The target is a NifU N-terminal domain-containing protein of the NIF system for iron–sulfur cluster assembly. Its binding site spans the N-terminal segment and first helix, together with nearby strands, loops and the start of a later helix.

Target sequence: MQYTEKVMQHFMNPHNVGVIENPDGYGKVGNPSCGDIMEIFIKVDNNVLTDVKFRTFGCASAIASSSISTDMIIGKTVEEALQVTNKAVVDELGGLPAVKMHCSVLAEEAIKMAIEDYISKRDGKKAE

Starting minibinder, 64 residues: SLENLERHERVIQEQPEELKEHGFDEDEALRALLRLVDLMFPDDPGMRAILRKMTRRVIRRIFN

Co-folded model of the target and the binder:
Amino acid sequence: MQYTEKVMQHFMNPHNVGVIENPDGYGKVGNPSCGDIMEIFIKVDNNVLTDVKFRTFGCASAIASSSISTDMIIGKTVEEALQVTNKAVVDELGGLPAVKMHCSVLAEEAIKMAIEDYISKRDGKKAE
Amino acid sequence: SLENLERHERVIQEQPEELKEHGFDEDEALRALLRLVDLMFPDDPGMRAILRKMTRRVIRRIFN
Repeated sequence: MQYTEKVMQHFMNPHNVGVIENPDGYGKVGNPSCGDIMEIFIKVDNNVLTDVKFRTFGCASAIASSSISTDMIIGKTVEEALQVTNKAVVDELGGLPAVKMHCSVLAEEAIKMAIEDYISKRDGKKAE
Repeated sequence: SLENLERHERVIQEQPEELKEHGFDEDEALRALLRLVDLMFPDDPGMRAILRKMTRRVIRRIFN
């Protein structure tokens, strides 16, 4: 099983690691049986993701996927961030081993959950 | 919680094999995993101590 240099760079020095205490949106995806659980925290101002953090204790693929995908969505509008796909993430990493493709899907799912959490809270306020 | 520790232990048991297959030597794999532990548990010195000790033990076993 071989990782690209880009994957190893993001594994060894991941971007956007951490938590946000009062996030505008939060996503948590995965289960204990697969070994990977991923948390995504976002801050949104004027419909733009101004900060994105992730936390996961997992394999190189999970960490690299989260590092690069969070880079890809910072500064985007909510709508633009929803358009970032696992394929785009994997392409930016230069590929993943076939057995590790699930890790990029996990990152995508966690990001979508965090953004949908934000939208739900935003729209709940507007319904008043 | 006990379930969270078991999951973290599983990562530490599995990752050294993957790094070895990628071509890491013992020192490289140890440094990588100790760095990961420190990075992911910055505010939990108890968990860091537990996972770092476990990492050293597993790395020695897998690479020897």

All structures and outcomes described here are computed predictions that have not been verified by measurement. Each step mutates the best binder so far, called the template, which is replaced only when a variant improves on it.

As a result of F24I and M40R, predicted affinity decreases sharply. In the template, Phe24 rests on target Met8, and Met40 lies among target Val17, Thr56, Phe57 and Ile63. The variant cannot be placed reliably, but a charge in this largely nonpolar patch is a plausible cause.

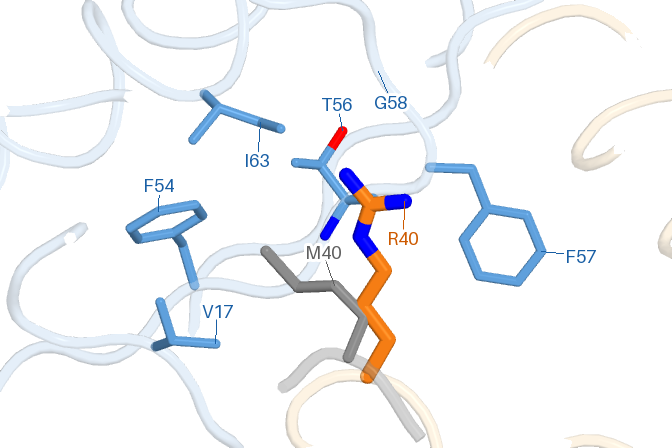
M40R, with the old side chain gray, the new one orange and target residues, including Val17, Phe57 and Ile63, blue. Each close-up shows one of several predicted models, with close polar atoms joined by dashes; only those that persist from model to model count as bonds in the text.

Under E21V and H22Y, modelled binding is much worse. Binder Glu21 only grazes the target's N terminus, whereas His22 sits against target Gln2, Tyr3 and Met8. Tyrosine may be too large there, although no dependable complex is available to show it.

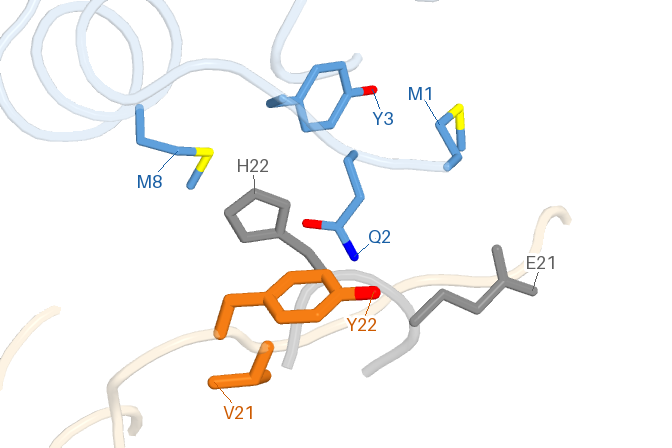
H22Y and E21V, overlaid on the template's pose, near target Met1, Gln2, Tyr3 and Met8.

The R7H/H8E/A32W variant shows reduced predicted binding. Binder His7 gains a hydrogen bond to the backbone of target Phe57 but leaves target Ile37, while positions 8 and 32 keep their partners. Elsewhere, binder Glu18 loses its salt bridge to target Lys100, which may contribute.

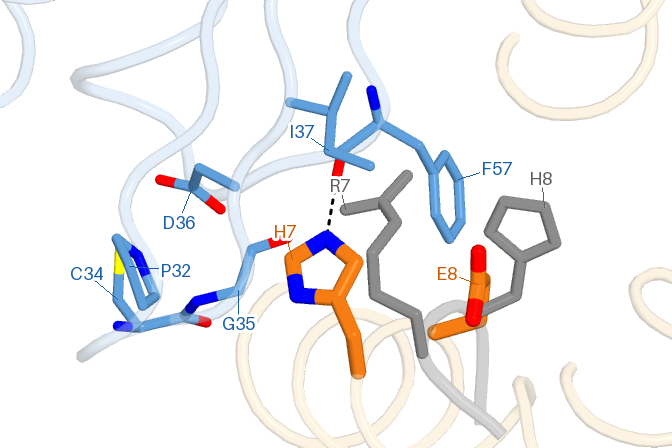
R7H and H8E beside target Gly35, Asp36, Ile37 and Phe57.

As a result of V11T, H22N and A32V, computed affinity increases greatly. Binder Thr11 keeps valine's packing on target Phe57 and Gly58 and adds a hydrogen bond to the Phe57 backbone. Where histidine only packed, Asn22 bonds to the backbone of target Met1 and Tyr3. Val32 stays on target Met12, and binder Glu14 gains a salt bridge to target Lys100. Pairing with exposed backbone probably helps, though no mutation is isolated. All three enter the template.

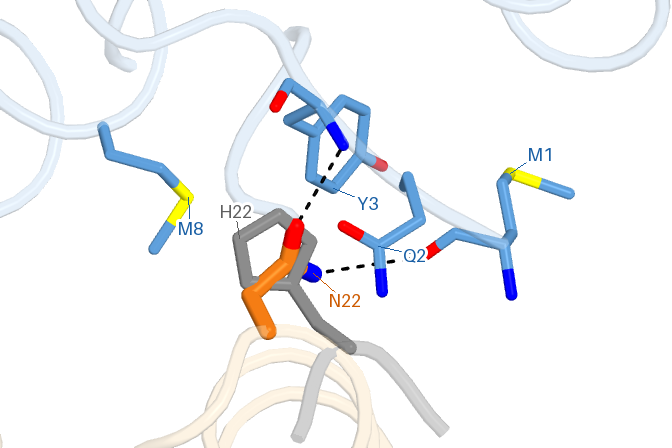
H22N beside target Met1, Gln2, Tyr3 and Met8.

Under H8N, R35Y and M40F, predicted binding is better. Binder Phe40 retains methionine's contacts with target Val17, Phe57 and Ile63 and also reaches Pro14, Phe54 and Thr56. Asn8 stays on target Phe57, while Tyr35 gives up arginine's hydrogen bonds to target Met12 and Asn13. Fuller packing by the ring may outweigh that loss. All three are carried forward.

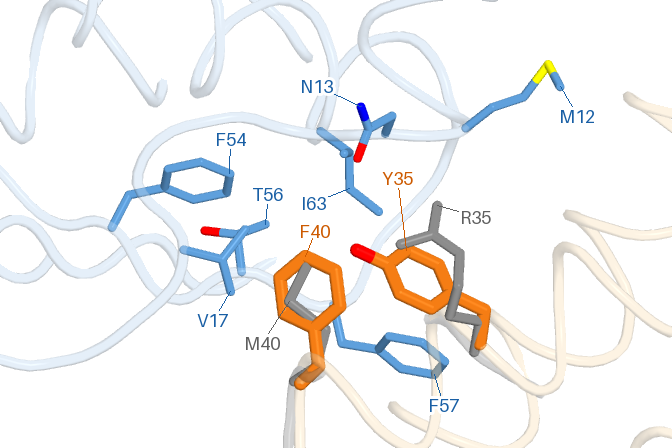
M40F and R35Y with target Met12, Asn13, Val17, Phe54 and Phe57.

The N8F/I12Y/F41I variant shows greatly reduced binding in the prediction. All three template residues touch target Phe57, so reshaping them together may spoil the fit around its ring. The variant's position is too uncertain to assign contacts.

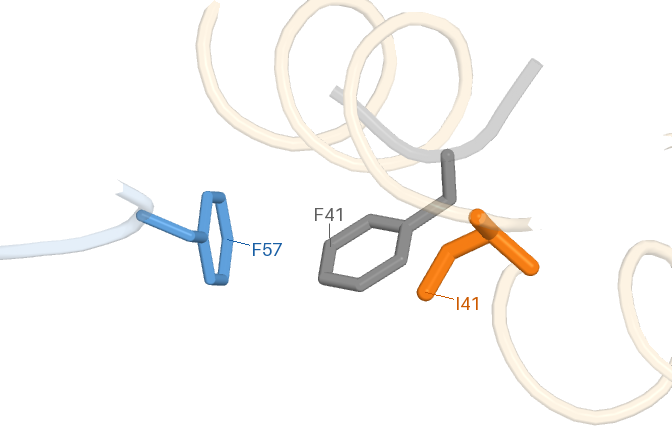
F41I beside target Phe57.

As a result of D27A and F40Q, expected affinity decreases. Binder position 27 makes no lasting contact before or after. Gln40 bonds to the backbone of target Thr56, but of the ring's packing partners it keeps only target Phe57. The hydrogen bond seems a poor exchange for nonpolar burial.

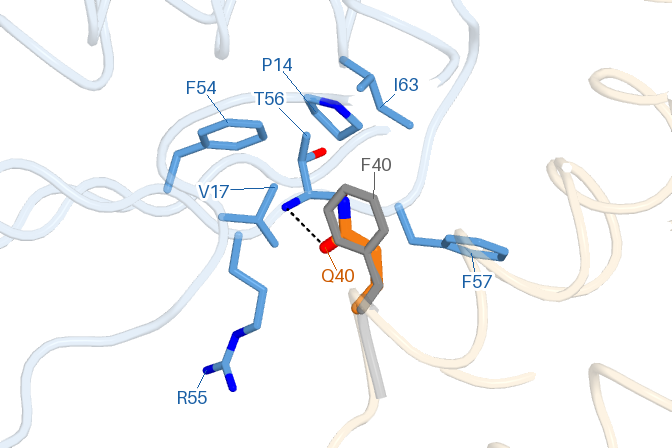
F40Q among target Pro14, Val17, Phe54, Thr56, Phe57 and Ile63.

Under I12T, Q15E and E21R, modelled binding is far worse. Binder Thr12 still touches target Phe57, but Glu15 trades glutamine's contacts with target Phe11, Phe57 and Gly58 for Cys59 and Ala60. Arg21 loses a hydrogen bond to the backbone of target Met1. Binder Glu14 and Glu18 also lose their bonds to target Lys100 and Tyr3, respectively, suggesting that another acid unsettles this cluster.

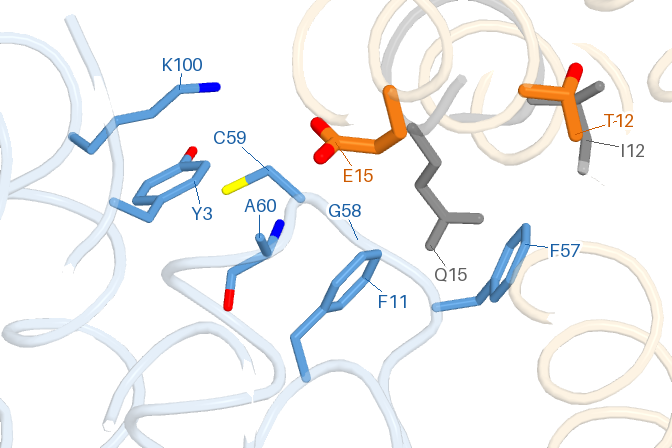
Q15E and I12T near target Phe11, Phe57, Gly58, Cys59 and Ala60.

The E18N/L19F variant shows much weaker predicted binding. Binder Glu18 hydrogen-bonds to target Tyr3 and the Ala60 backbone, whereas the shorter asparagine merely touches that tyrosine. Phe19 extends leucine's contact with target Phe11 to Met8 and Met12, apparently without compensating. The salt bridge to target Lys100 also disappears.

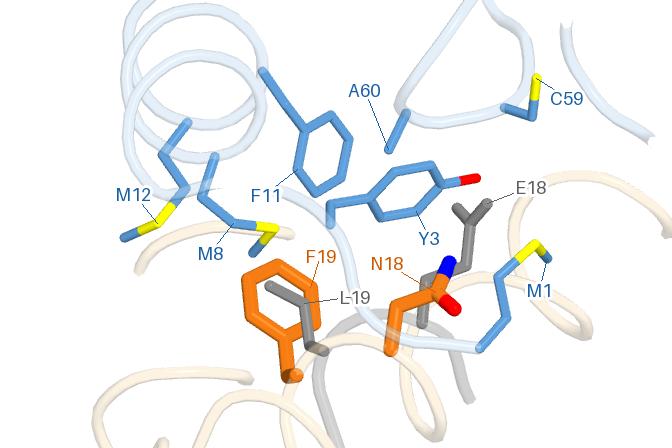
E18N and L19F near target Tyr3, Met8, Phe11, Met12 and Ala60.

As a result of R10S, E14W and N22E, computed affinity falls steeply, and no credible complex emerges. Binder Arg10 is peripheral in the template. Tryptophan, however, cannot replace the charge pairing of Glu14 with target Lys100, and glutamate lacks the hydrogen-bond donor that Asn22 offers the target backbone. Either change could matter.

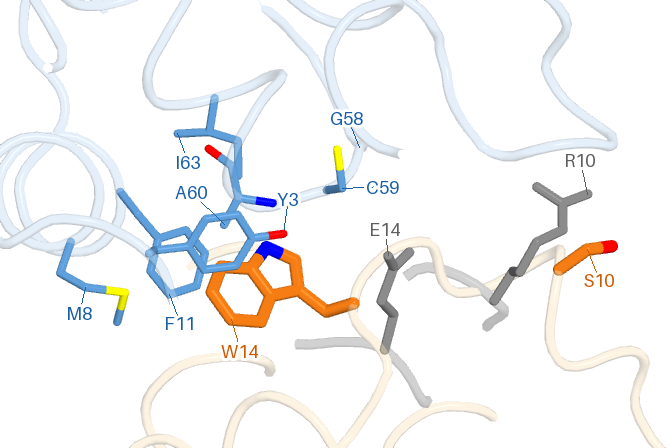
E14W and R10S with target Phe11, Gly58, Cys59 and Ala60.

Under Q15I, L33V and L51F, predicted binding is worse. Binder Ile15 stays on target Phe11 but loses glutamine's contact with target Phe57 and its hydrogen bond to the Gly58 backbone. Binder positions 33 and 51 lose only marginal contacts, though effects on the fold cannot be excluded.

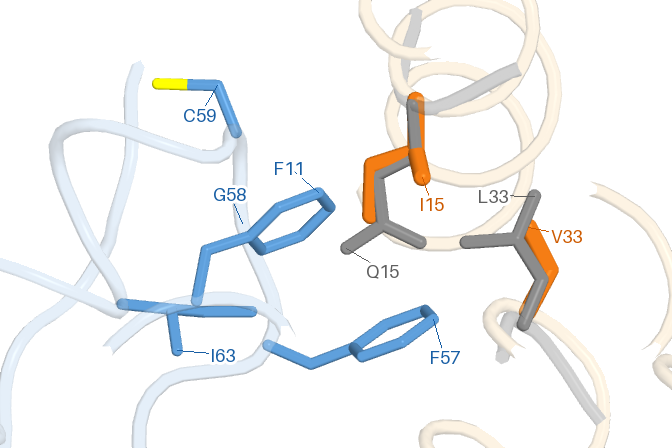
Q15I and L33V near target Phe11, Phe57 and Gly58.

The Q15M/F24I/F40R variant shows strongly reduced modelled binding. Binder Arg40 abandons most of the ring's packing and brings its positive charge close to target Arg55, a likely repulsion. Met15 loses the bond to target Gly58, while Ile24 remains on target Met8 and Met12. Binder Thr11 and Glu14 lose their polar contacts as well.

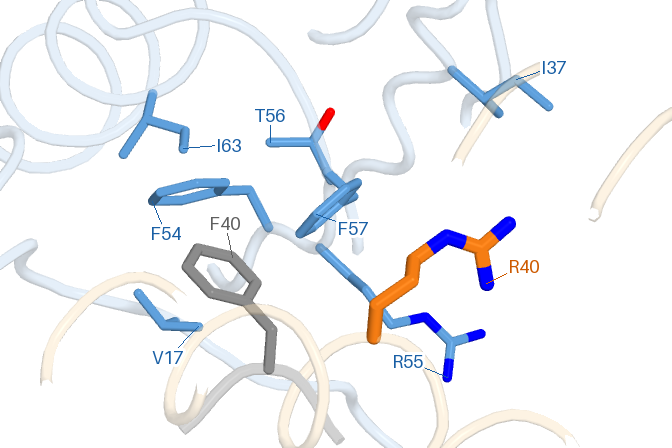
F40R among target Val17, Phe54, Arg55 and Phe57.

As a result of E18F and E21Y, expected affinity decreases markedly. Binder Phe18 lies against target Tyr3, Met8, Phe11 and Ala60, and Tyr21 against target Met1. The glutamates' hydrogen bonds are gone, as is the salt bridge from binder Glu14. Aromatic packing appears not to replace these polar links.

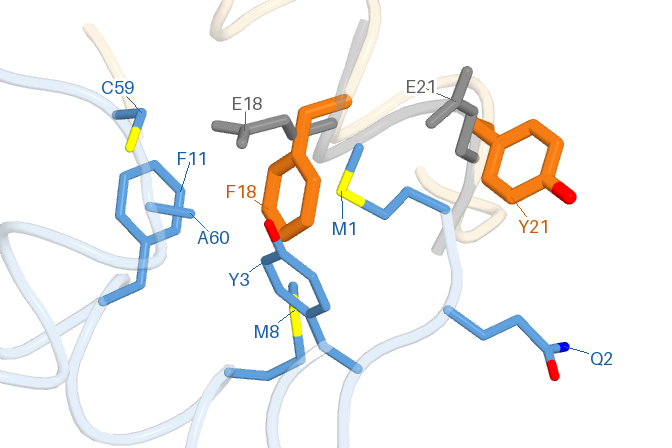
E18F and E21Y near target Met1, Gln2, Tyr3, Phe11 and Ala60.

Under K20R and F24Y, predicted binding is better. Binder position 20 has no persistent contact in either form, and Tyr24 covers target Met8 and Met12 as phenylalanine did. Binder Leu19 newly reaches target Met12, but the contacts do not clearly explain the gain at this step. Both mutations join the template.

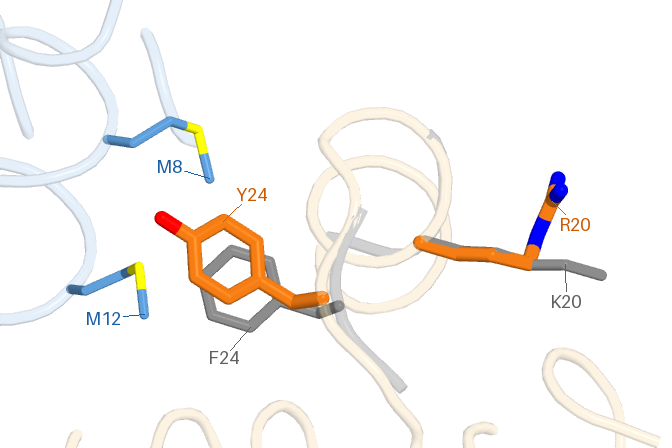
F24Y and K20R with target Met8 and Met12.

The N8W/I12W/F40T variant shows greatly reduced computed binding. Binder Trp8 keeps contact with target Phe57, but Trp12 loses it. Thr40 touches only target Arg55, probably leaving the nonpolar patch unfilled.

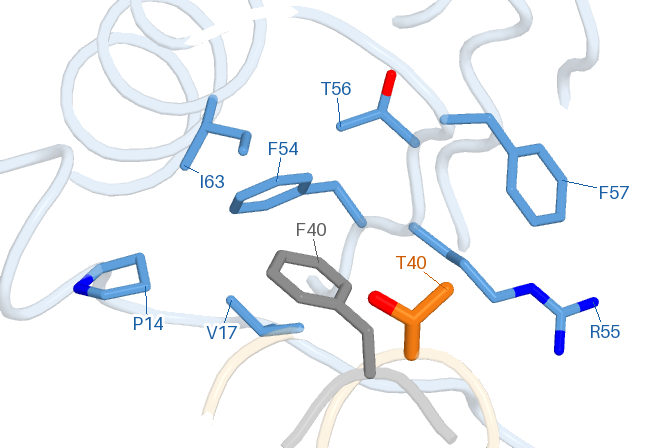
F40T among target Pro14, Val17, Phe54, Arg55 and Phe57.

As a result of E18V and L39V, predicted affinity decreases. Binder Val18 touches target Tyr3 and Met8 but cannot form glutamate's hydrogen bonds. Leu39 rests on target Pro14 and Val17, whereas the shorter valine scarcely reaches the latter. Both losses may contribute.

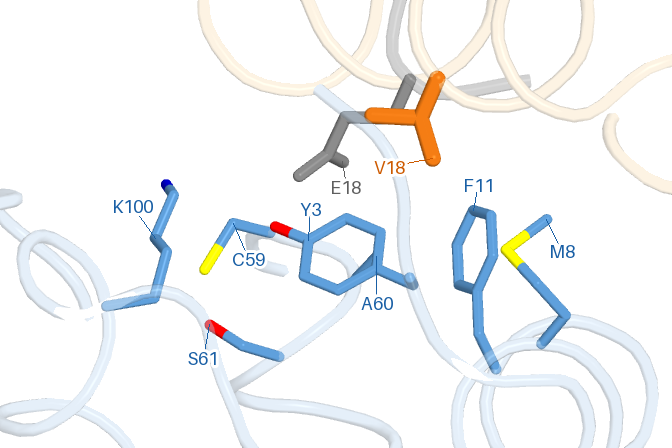
E18V near target Tyr3, Met8, Cys59 and Ala60.

The best design carries H8N, V11T, K20R, H22N, F24Y, A32V, R35Y and M40F. It is predicted to bind far better than the starting design, with a confidently modelled interface.

Final sequence: SLENLERNERTIQEQPEELRENGYDEDEALRVLLYLVDLFFPDDPGMRAILRKMTRRVIRRIFN

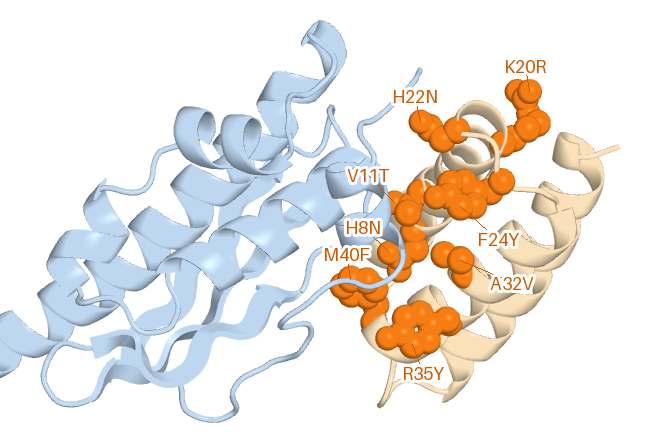
The final complex, with the target pale blue, the binder pale orange and side chains that differ from the start as orange spheres.

The predictions favor a binder that combines nonpolar packing with hydrogen bonds to the target's backbone, although individual preferences are inferred from mutations made in groups. Phenylalanine suits binder position 40, with leucine at 39, over the patch around target Pro14, Val17 and Phe54. Binder Asn8, Ile12, Val37 and Phe41 surround target Phe57, while binder Leu19, Tyr24 and Val32 cover target Met8, Phe11 and Met12.

The favored polar residues on the binder are Thr11 and Gln15 for the backbone of target Phe57 and Gly58, Glu18 for target Tyr3 and Ala60, Glu21 and Asn22 for the target's N terminus, and Glu14 for target Lys100. The predictions disfavor charged or polar residues at binder position 40, large aromatics at 8 and 12 together, and replacements at 15, 18 or 22 that give up these hydrogen bonds, even when they add packing.